Designing a minibinder against an Actinomycetes oxidoreductase domain protein

The target is the pyridine nucleotide-disulphide oxidoreductase dimerisation domain-containing protein from Actinomycetes.

Target sequence: MVAARFDPRPDGAEPGPGVPRGLSRHAEAQAGPWSRYRATADAAAVPQVVFTRPQVAWVGRTEAEARSAGLDVAVLGYDLGSLAAASVTGEHYEGRVQVVVDRARDVLVGATFVGPDVADMLHAATVAVVSEVPLDRLWHAVPSYPTLSEVWLRLLEQDGR

Starting binder: SRRMTEAERERFAREVRELIADAKGRERLSPLEEQAIRRIAEVFSDDFERGLRYLRRLERQLR

Predicted complex (target, then binder):
Amino acid sequence: MVAARFDPRPDGAEPGPGVPRGLSRHAEAQAGPWSRYRATADAAAVPQVVFTRPQVAWVGRTEAEARSAGLDVAVLGYDLGSLAAASVTGEHYEGRVQVVVDRARDVLVGATFVGPDVADMLHAATVAVVSEVPLDRLWHAVPSYPTLSEVWLRLLEQDGR
Amino acid sequence: SRRMTEAERERFAREVRELIADAKGRERLSPLEEQAIRRIAEVFSDDFERGLRYLRRLERQLR
């Protein structure tokens, strides 16, 4: 991240602010700092992709990070190769998804996708993490079929639904 | 794939740490790539044969 723009930083630019706000406040001391590199929420909510083959795409916390933060964690996983869409092309599709759930709030706090072309699957997880979508609401976001988005149904079924 | 025993889980964790340490010693591992390794290790924590296969594929591409 990096080099986007920055300018120094007179950290005092905004220390005792009147305008409240969230995690972004201390990161955006200047007019341009709505930079995602300065807030803890940006680190947890910024999607990342390594474009190897297979790709590795993720957003939010790992299981270890969530447990270290004191969350009551559930971890759900599913093999992407077991989805109907994985066999539709006649190719050998292999991959796996793991999501991290904060049980107390019933929300997704992280997701990791490993597999071919999984970067395009990441946005739904990013929305769920950023918007703190309760799993009960996510359950009703019916995935199109057959697509790899079916994985959302299969993951939530592992949580007892 | 079969479930991992505790010994296999410890071995997998060690191999992940060794991979990270070796790549860092050669200055060939960005923070993003290091995170990708840790993510693969967690996703496959109960299936180390697949986890190792994915880690080797990743490692060959970091050169």

All structures and binding outcomes described here are computed predictions, not measurements.

The first mutant changes the starting binder's arginine 39 to serine, glutamate 42 to glutamine and tyrosine 54 to arginine. On helix 2, Arg39 lies against target Trp58 and hydrogen bonds to Gly60 and Thr112, while Glu42 bonds to the target backbone at Glu63 and Ala64. Tyr54, on helix 3, covers target Pro54 and Val114. The calculation strongly disfavors the combination. No reliable pose emerges, perhaps because several anchors go at once.

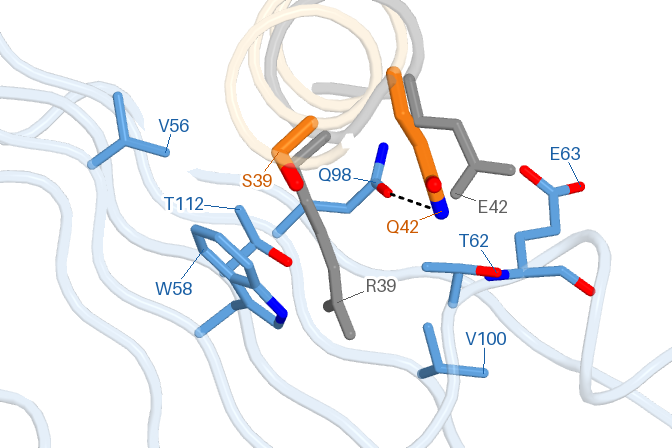
Glutamate 42 to glutamine and arginine 39 to serine near target Trp58 and Thr62, with old side chains gray, new ones orange and target residues blue. In every panel, a dashed line is a polar contact in that particular model; the text goes by what most predictions agree on, which may be fewer bonds.

The starting design remains the template, the best so far, and now takes glutamine 61 to asparagine. Gln61, on helix 3, touches target Thr52 and Arg53. This mutant is disfavored. Asn61 keeps a hydrogen bond to the backbone of target Arg53 but stops packing against that residue, probably for lack of reach.

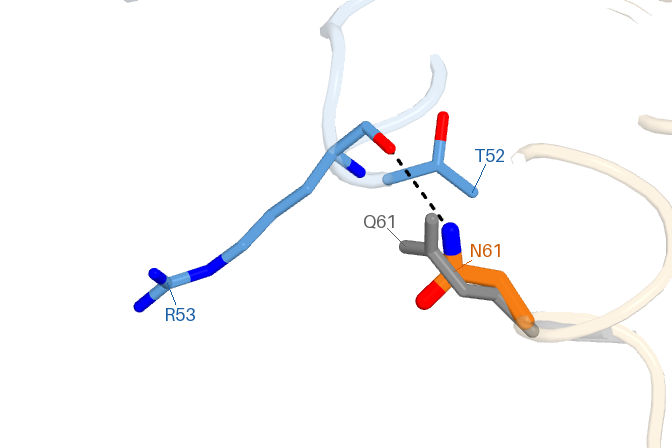
Glutamine 61 to asparagine beside target Thr52 and Arg53.

Glutamine 61 to asparagine returns, joined by isoleucine 40 to leucine and tyrosine 54 to glutamine. Ile40 rests on target Val56, and Tyr54 on Pro54 and Val114. The calculation favors this set, which becomes the template. Leu40 moves onto target Val114, Gln54 hydrogen bonds to target Glu94, and Asn61 touches target Arg53. Since Asn61 alone is disfavored, the gain likely involves one or both of its companions.

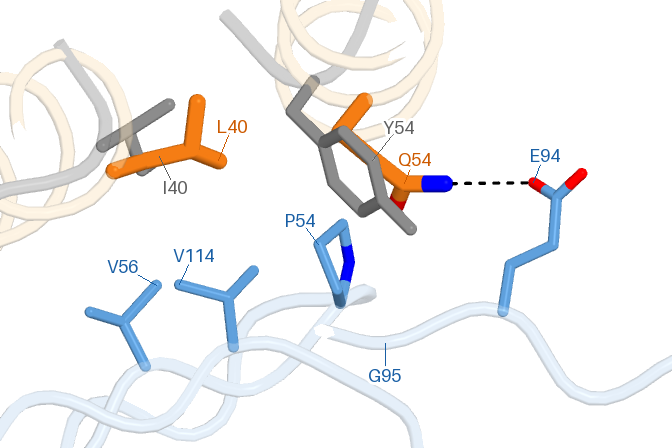
Tyrosine 54 to glutamine and isoleucine 40 to leucine among target Val56, Glu94 and Val114.

At the end of helix 2, phenylalanine 44 to tyrosine alters a ring lying against target Arg96 and Val114. The replacement is favored and carried forward. Tyr44 keeps both partners, while binder Gln54 switches its hydrogen bond to the backbone of target Glu94. A hydroxyl may suit this partly polar spot, though no new Tyr44 contact explains the gain.

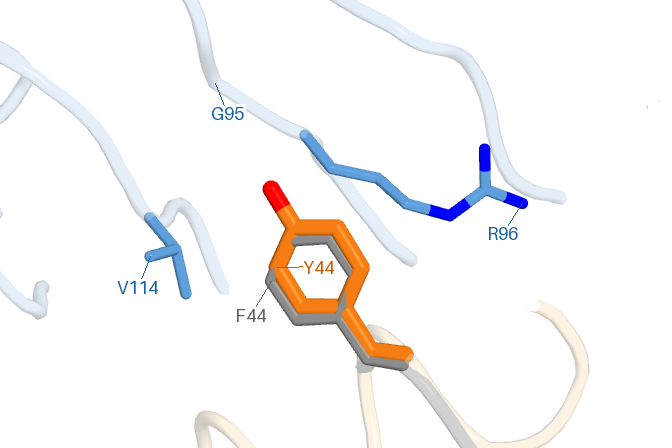
Phenylalanine 44 to tyrosine beside target Arg96 and Val114.

Leucine 32 to lysine puts a charge where helix 2 meets target Val50 and Trp58. The calculation is indifferent, and Leu32 stays. Lys32 loses Trp58 but hydrogen bonds to target Gln48 and the Val49 backbone, apparently an even trade.

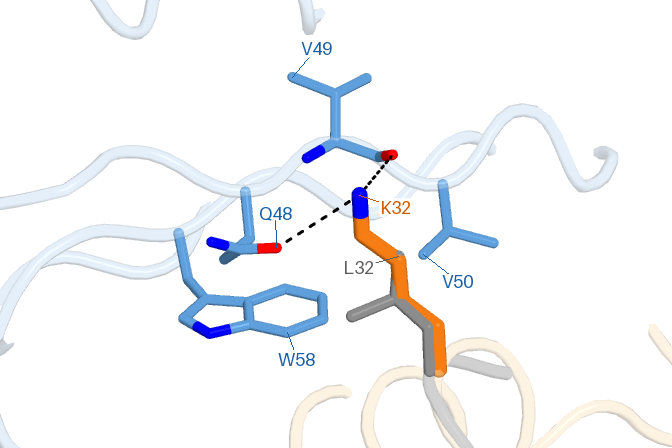
Leucine 32 to lysine near target Gln48, Val49, Val50 and Trp58.

The next mutant combines glutamate 42 to serine, serine 45 to glycine and arginine 50 to glutamate. Glu42 touches target Thr62, Ser45 grazes Gln98, and Arg50 forms a salt bridge with Asp79. It is strongly disfavored. Ser42 bonds to target Gln98 but leaves Thr62, Gly45 has no lasting contact, and Glu50 sits near target Glu94. Exchanging a salt bridge for repulsion plausibly contributes.

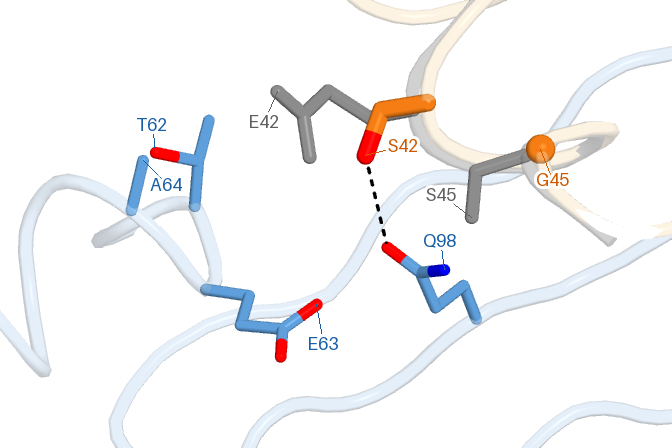
Glutamate 42 to serine and serine 45 to glycine near target Thr62 and Gln98.

Leucine 40 to serine, arginine 53 to asparagine and glutamine 54 to histidine come together. Leu40 contacts target Val114, and the other two hold target Glu94. The calculation disfavors them. Ser40 settles on target Val56 and His54 on Pro54, while Asn53 is disengaged. Binder Arg57 also loses its bridge to Glu94, so releasing that acid may be much of the cost.

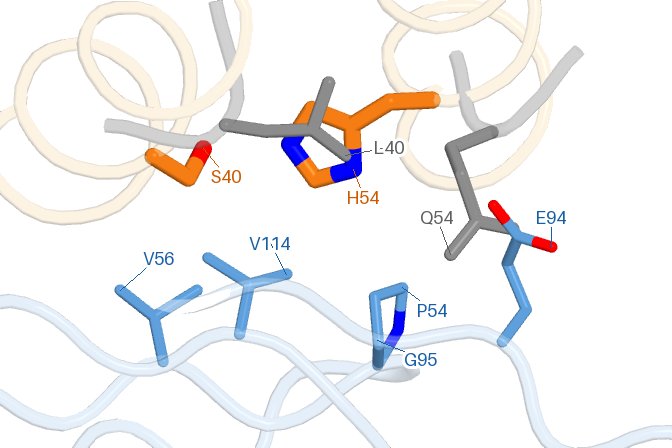
Glutamine 54 to histidine and leucine 40 to serine among target Pro54, Val56, Glu94 and Val114.

Next come alanine 36 to glycine, arginine 38 to tyrosine and leucine 62 to phenylalanine. Ala36 sits on target Val50, Val56 and Trp58, Arg38 has no steady partner, and Leu62 only brushes target Thr52. This mutant is favored, and all three replacements enter the template. Phe62 now packs against Thr52, Gly36 makes only light contact, and Tyr38 stays free. Binder Leu58 gains target Pro54, so a better seated end of helix 3 is a possible cause, though no replacement is isolated.

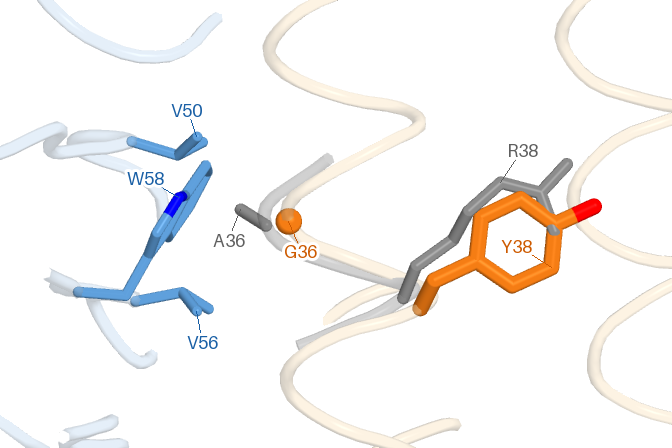
Alanine 36 to glycine and arginine 38 to tyrosine, with target Val50, Val56 and Trp58.

Glutamine 35 to leucine, arginine 57 to glutamine and phenylalanine 62 to tryptophan alter contacts with target Trp58, Glu94 and Thr52, respectively. The result is heavily disfavored. Leu35 retains Trp58, but Gln57 loses the salt bridge and Trp62 moves to target Pro54. Binder Leu58 and Asn61 also leave Thr52, suggesting that the larger ring may unseat this end of the helix.

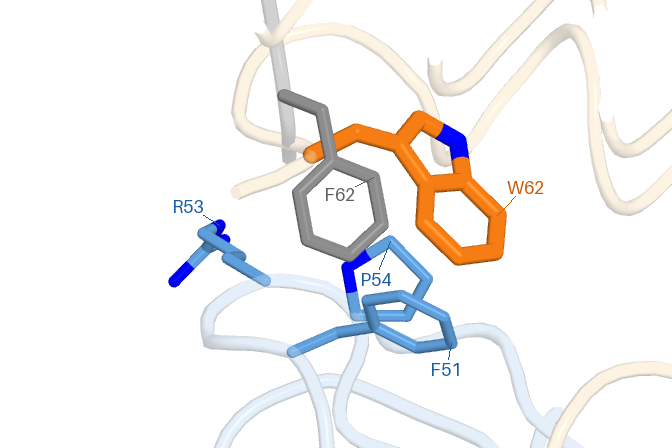
Phenylalanine 62 to tryptophan near target Arg53 and Pro54, with the old binder overlaid on the new pose.

On helix 1, phenylalanine 12 to methionine changes a residue with no stable target contact. The calculation has no real preference, and Phe12 is retained. Met12 also stays off the target, which probably explains the tolerance.

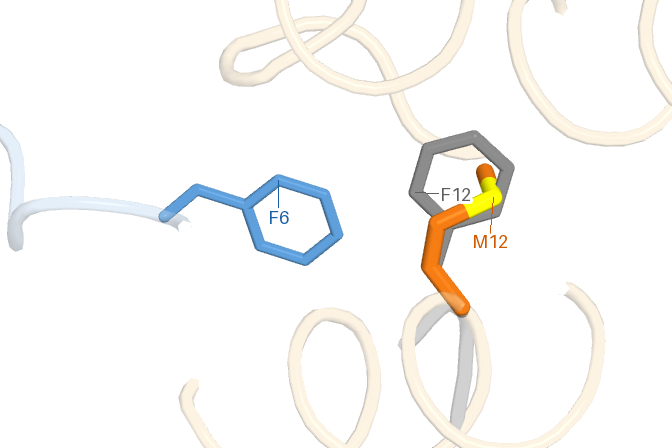
Phenylalanine 12 to methionine with target Phe6, the old binder overlaid on the new pose.

Another mutant carries alanine 13 to glycine, glutamine 35 to glutamate and arginine 53 to lysine. Ala13 is outside the interface, Gln35 lies on target Trp58, and Arg53 pairs with target Glu94. It is neither favored nor disfavored, so the template stands. In a shifted pose, Lys53 keeps the bridge, Glu35 pairs with target Arg9, and helix 1 reaches target Phe6 and Pro8. These gains may be offset as Glu35 nears target Glu65 and binder Gln54 releases Glu94.

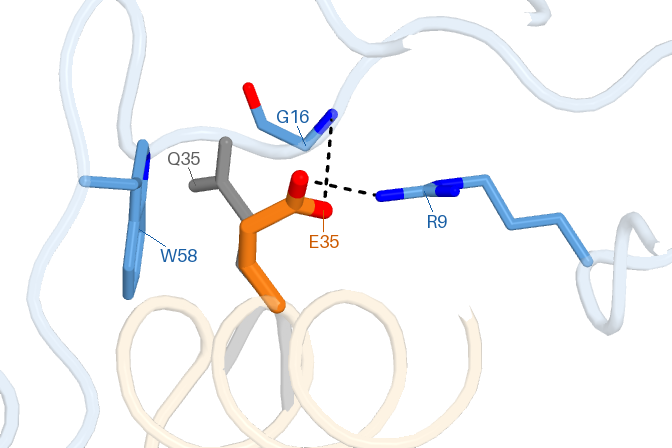
Glutamine 35 to glutamate near target Arg9 and Trp58, with the old binder overlaid on the new pose.

Leucine 32 to alanine is combined with glutamate 42 to lysine and asparagine 61 to serine. Leu32 covers target Gln48, Val50 and Trp58, while Glu42 and Asn61 bond to the target backbone at Glu63 and Arg53. The calculation strongly disfavors this mutant. Ala32 scarcely reaches its patch, and both hydrogen bonds disappear. Lys42 forms no salt bridge with target Glu63, so reversing the charge seems to offer no compensation.

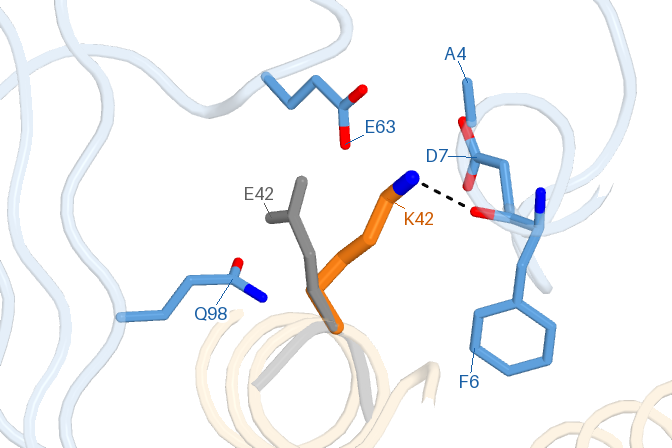
Glutamate 42 to lysine near target Glu63 and Gln98, with the old binder overlaid on the new pose.

Glutamate 42 to phenylalanine comes with arginine 50 to lysine and arginine 60 to lysine. Glu42 contacts target Thr62 and Glu63, Arg50 pairs with target Asp79, and Arg60 is free. This set is sharply disfavored. Lys50 preserves its bridge, and Phe42 lies on target Thr62 and Ala64 but cannot hydrogen bond to the Glu63 backbone. The pose shifts and binder Arg53 loses its bridge to target Glu94; either loss could matter.

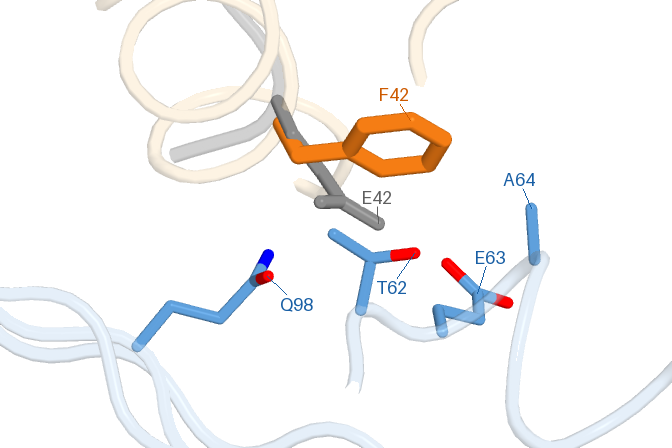
Glutamate 42 to phenylalanine beside target Thr62, Glu63 and Ala64.

The template next takes glycine 36 to asparagine, glutamate 42 to histidine and arginine 53 to lysine. Gly36 skims target Val50, Val56 and Trp58, Glu42 bonds to the Glu63 backbone, and Arg53 bridges to target Glu94. The calculation disfavors the mutant by a wide margin. Lys53 keeps its bridge, but His42 lacks the Glu63 bond. Asn36 hydrogen bonds to Trp58 while binder Leu32 loses that ring, which may reflect crowding.

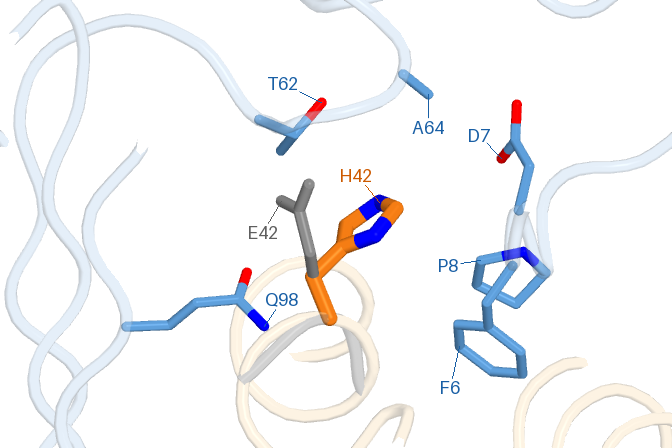
Glutamate 42 to histidine near target Thr62 and Gln98, with the old binder overlaid on the new pose.

Leucine 32 to alanine and asparagine 61 to serine reappear, now with arginine 50 to glutamate. The old residues engage the target's Val50 patch, Arg53 backbone and Asp79, respectively. This combination is disfavored. Ser61 keeps the backbone bond, but Ala32 makes little contact and Glu50 trades its bridge for proximity to target Glu94. New contacts between helix 1 and target Phe6 may cushion these losses.

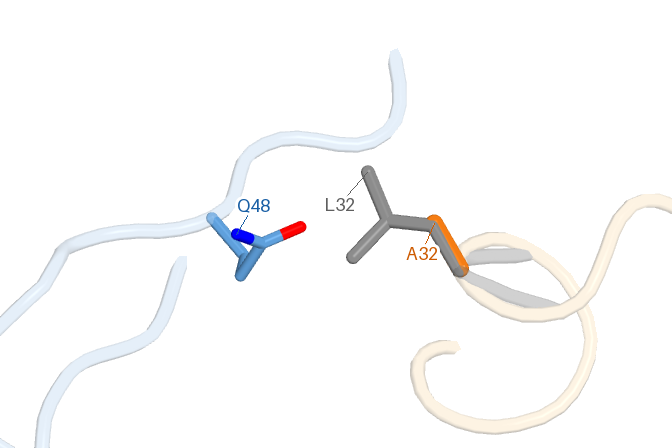
Leucine 32 to alanine beside target Gln48, with the old binder overlaid on the new pose.

Two loop replacements, serine 30 to aspartate and serine 45 to glutamate, accompany phenylalanine 62 to methionine. Ser30 is free, Ser45 grazes target Gln98, and Phe62 rests on target Thr52. The mutant is strongly disfavored by the calculation. Asp30 and Glu45 gain bridges to target Arg25 and Arg5, but the pose shifts and binder Met62 and Asn61 are both off Thr52. That loss, and Glu45 approaching target Glu63, may outweigh the new pairs.

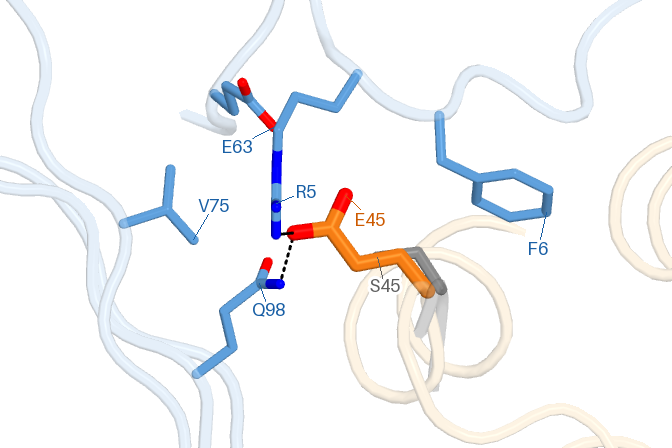
Serine 45 to glutamate near target Arg5, Glu63 and Gln98, with the old binder overlaid on the new pose.

Glycine 36 to alanine, tyrosine 44 to phenylalanine and phenylalanine 62 to leucine restore starting residues. Gly36 skims the target's Val50 patch, Tyr44 lies on Arg96 and Val114, and Phe62 on Thr52. The calculation disfavors the reversal. Ala36 packs more closely and Phe44 keeps the same partners, but Leu62 hardly reaches Thr52 and binder Gln54 loses its bond to the target Glu94 backbone. This appears to undo the earlier gains.

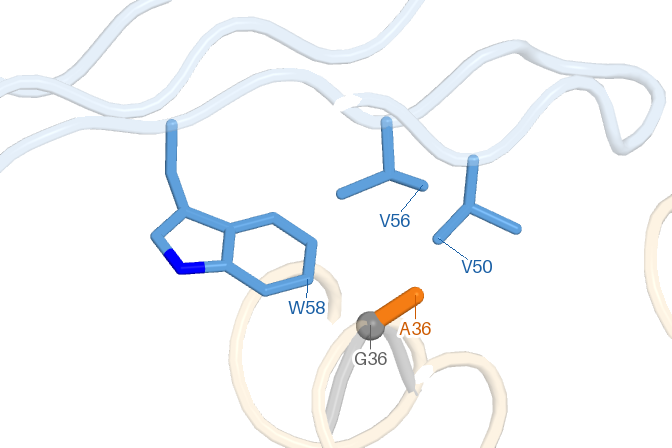
Glycine 36 to alanine against target Val50, Val56 and Trp58.

The best design is therefore the template carrying Gly36, Tyr38, Leu40, Tyr44, Gln54, Asn61 and Phe62. It is strongly favored over the start, and its interface is predicted with confidence.

Final binder: SRRMTEAERERFAREVRELIADAKGRERLSPLEEQGIYRLAEVYSDDFERGLRQLRRLERNFR

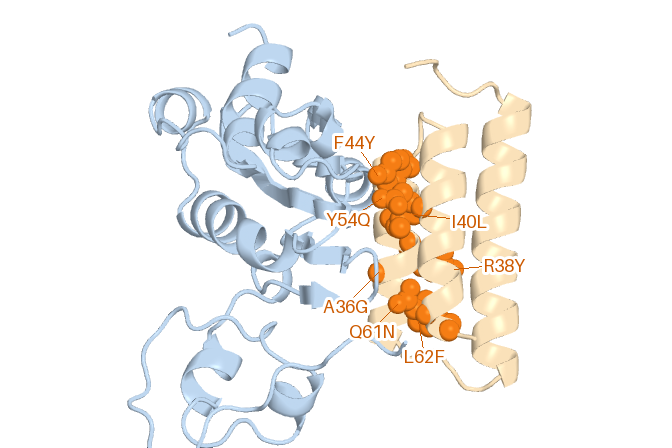
The final complex, with the target pale blue, the binder pale orange and side chains that differ from the start as orange spheres.

On binder helix 2, the predictions favor nonpolar packing against the target's strands: Leu32 on Val50 and Trp58, and Leu40, Val43 and Tyr44 around Val114. Tyr44 is the only gain shown by a single replacement. Position 32 tolerates lysine, and the favored designs keep position 36 small. Arg39 and Glu42 add hydrogen bonds to the target backbone. Every mutant replacing Glu42 is strongly disfavored, even though it lies near target Glu63, but each also carries other replacements.

On helix 3, the predictions favor positive side chains at 50, 53 and 57 facing target Asp79 and Glu94, with Gln54 bonding to the Glu94 backbone and Leu58, Asn61 and Phe62 gathered around target Thr52. They weigh against combinations that put an acid at 50, alanine at 32, a neutral residue at 53 or 57, or tryptophan or methionine at 62. Extra salt bridges at the periphery bring no predicted gain when these contacts are given up.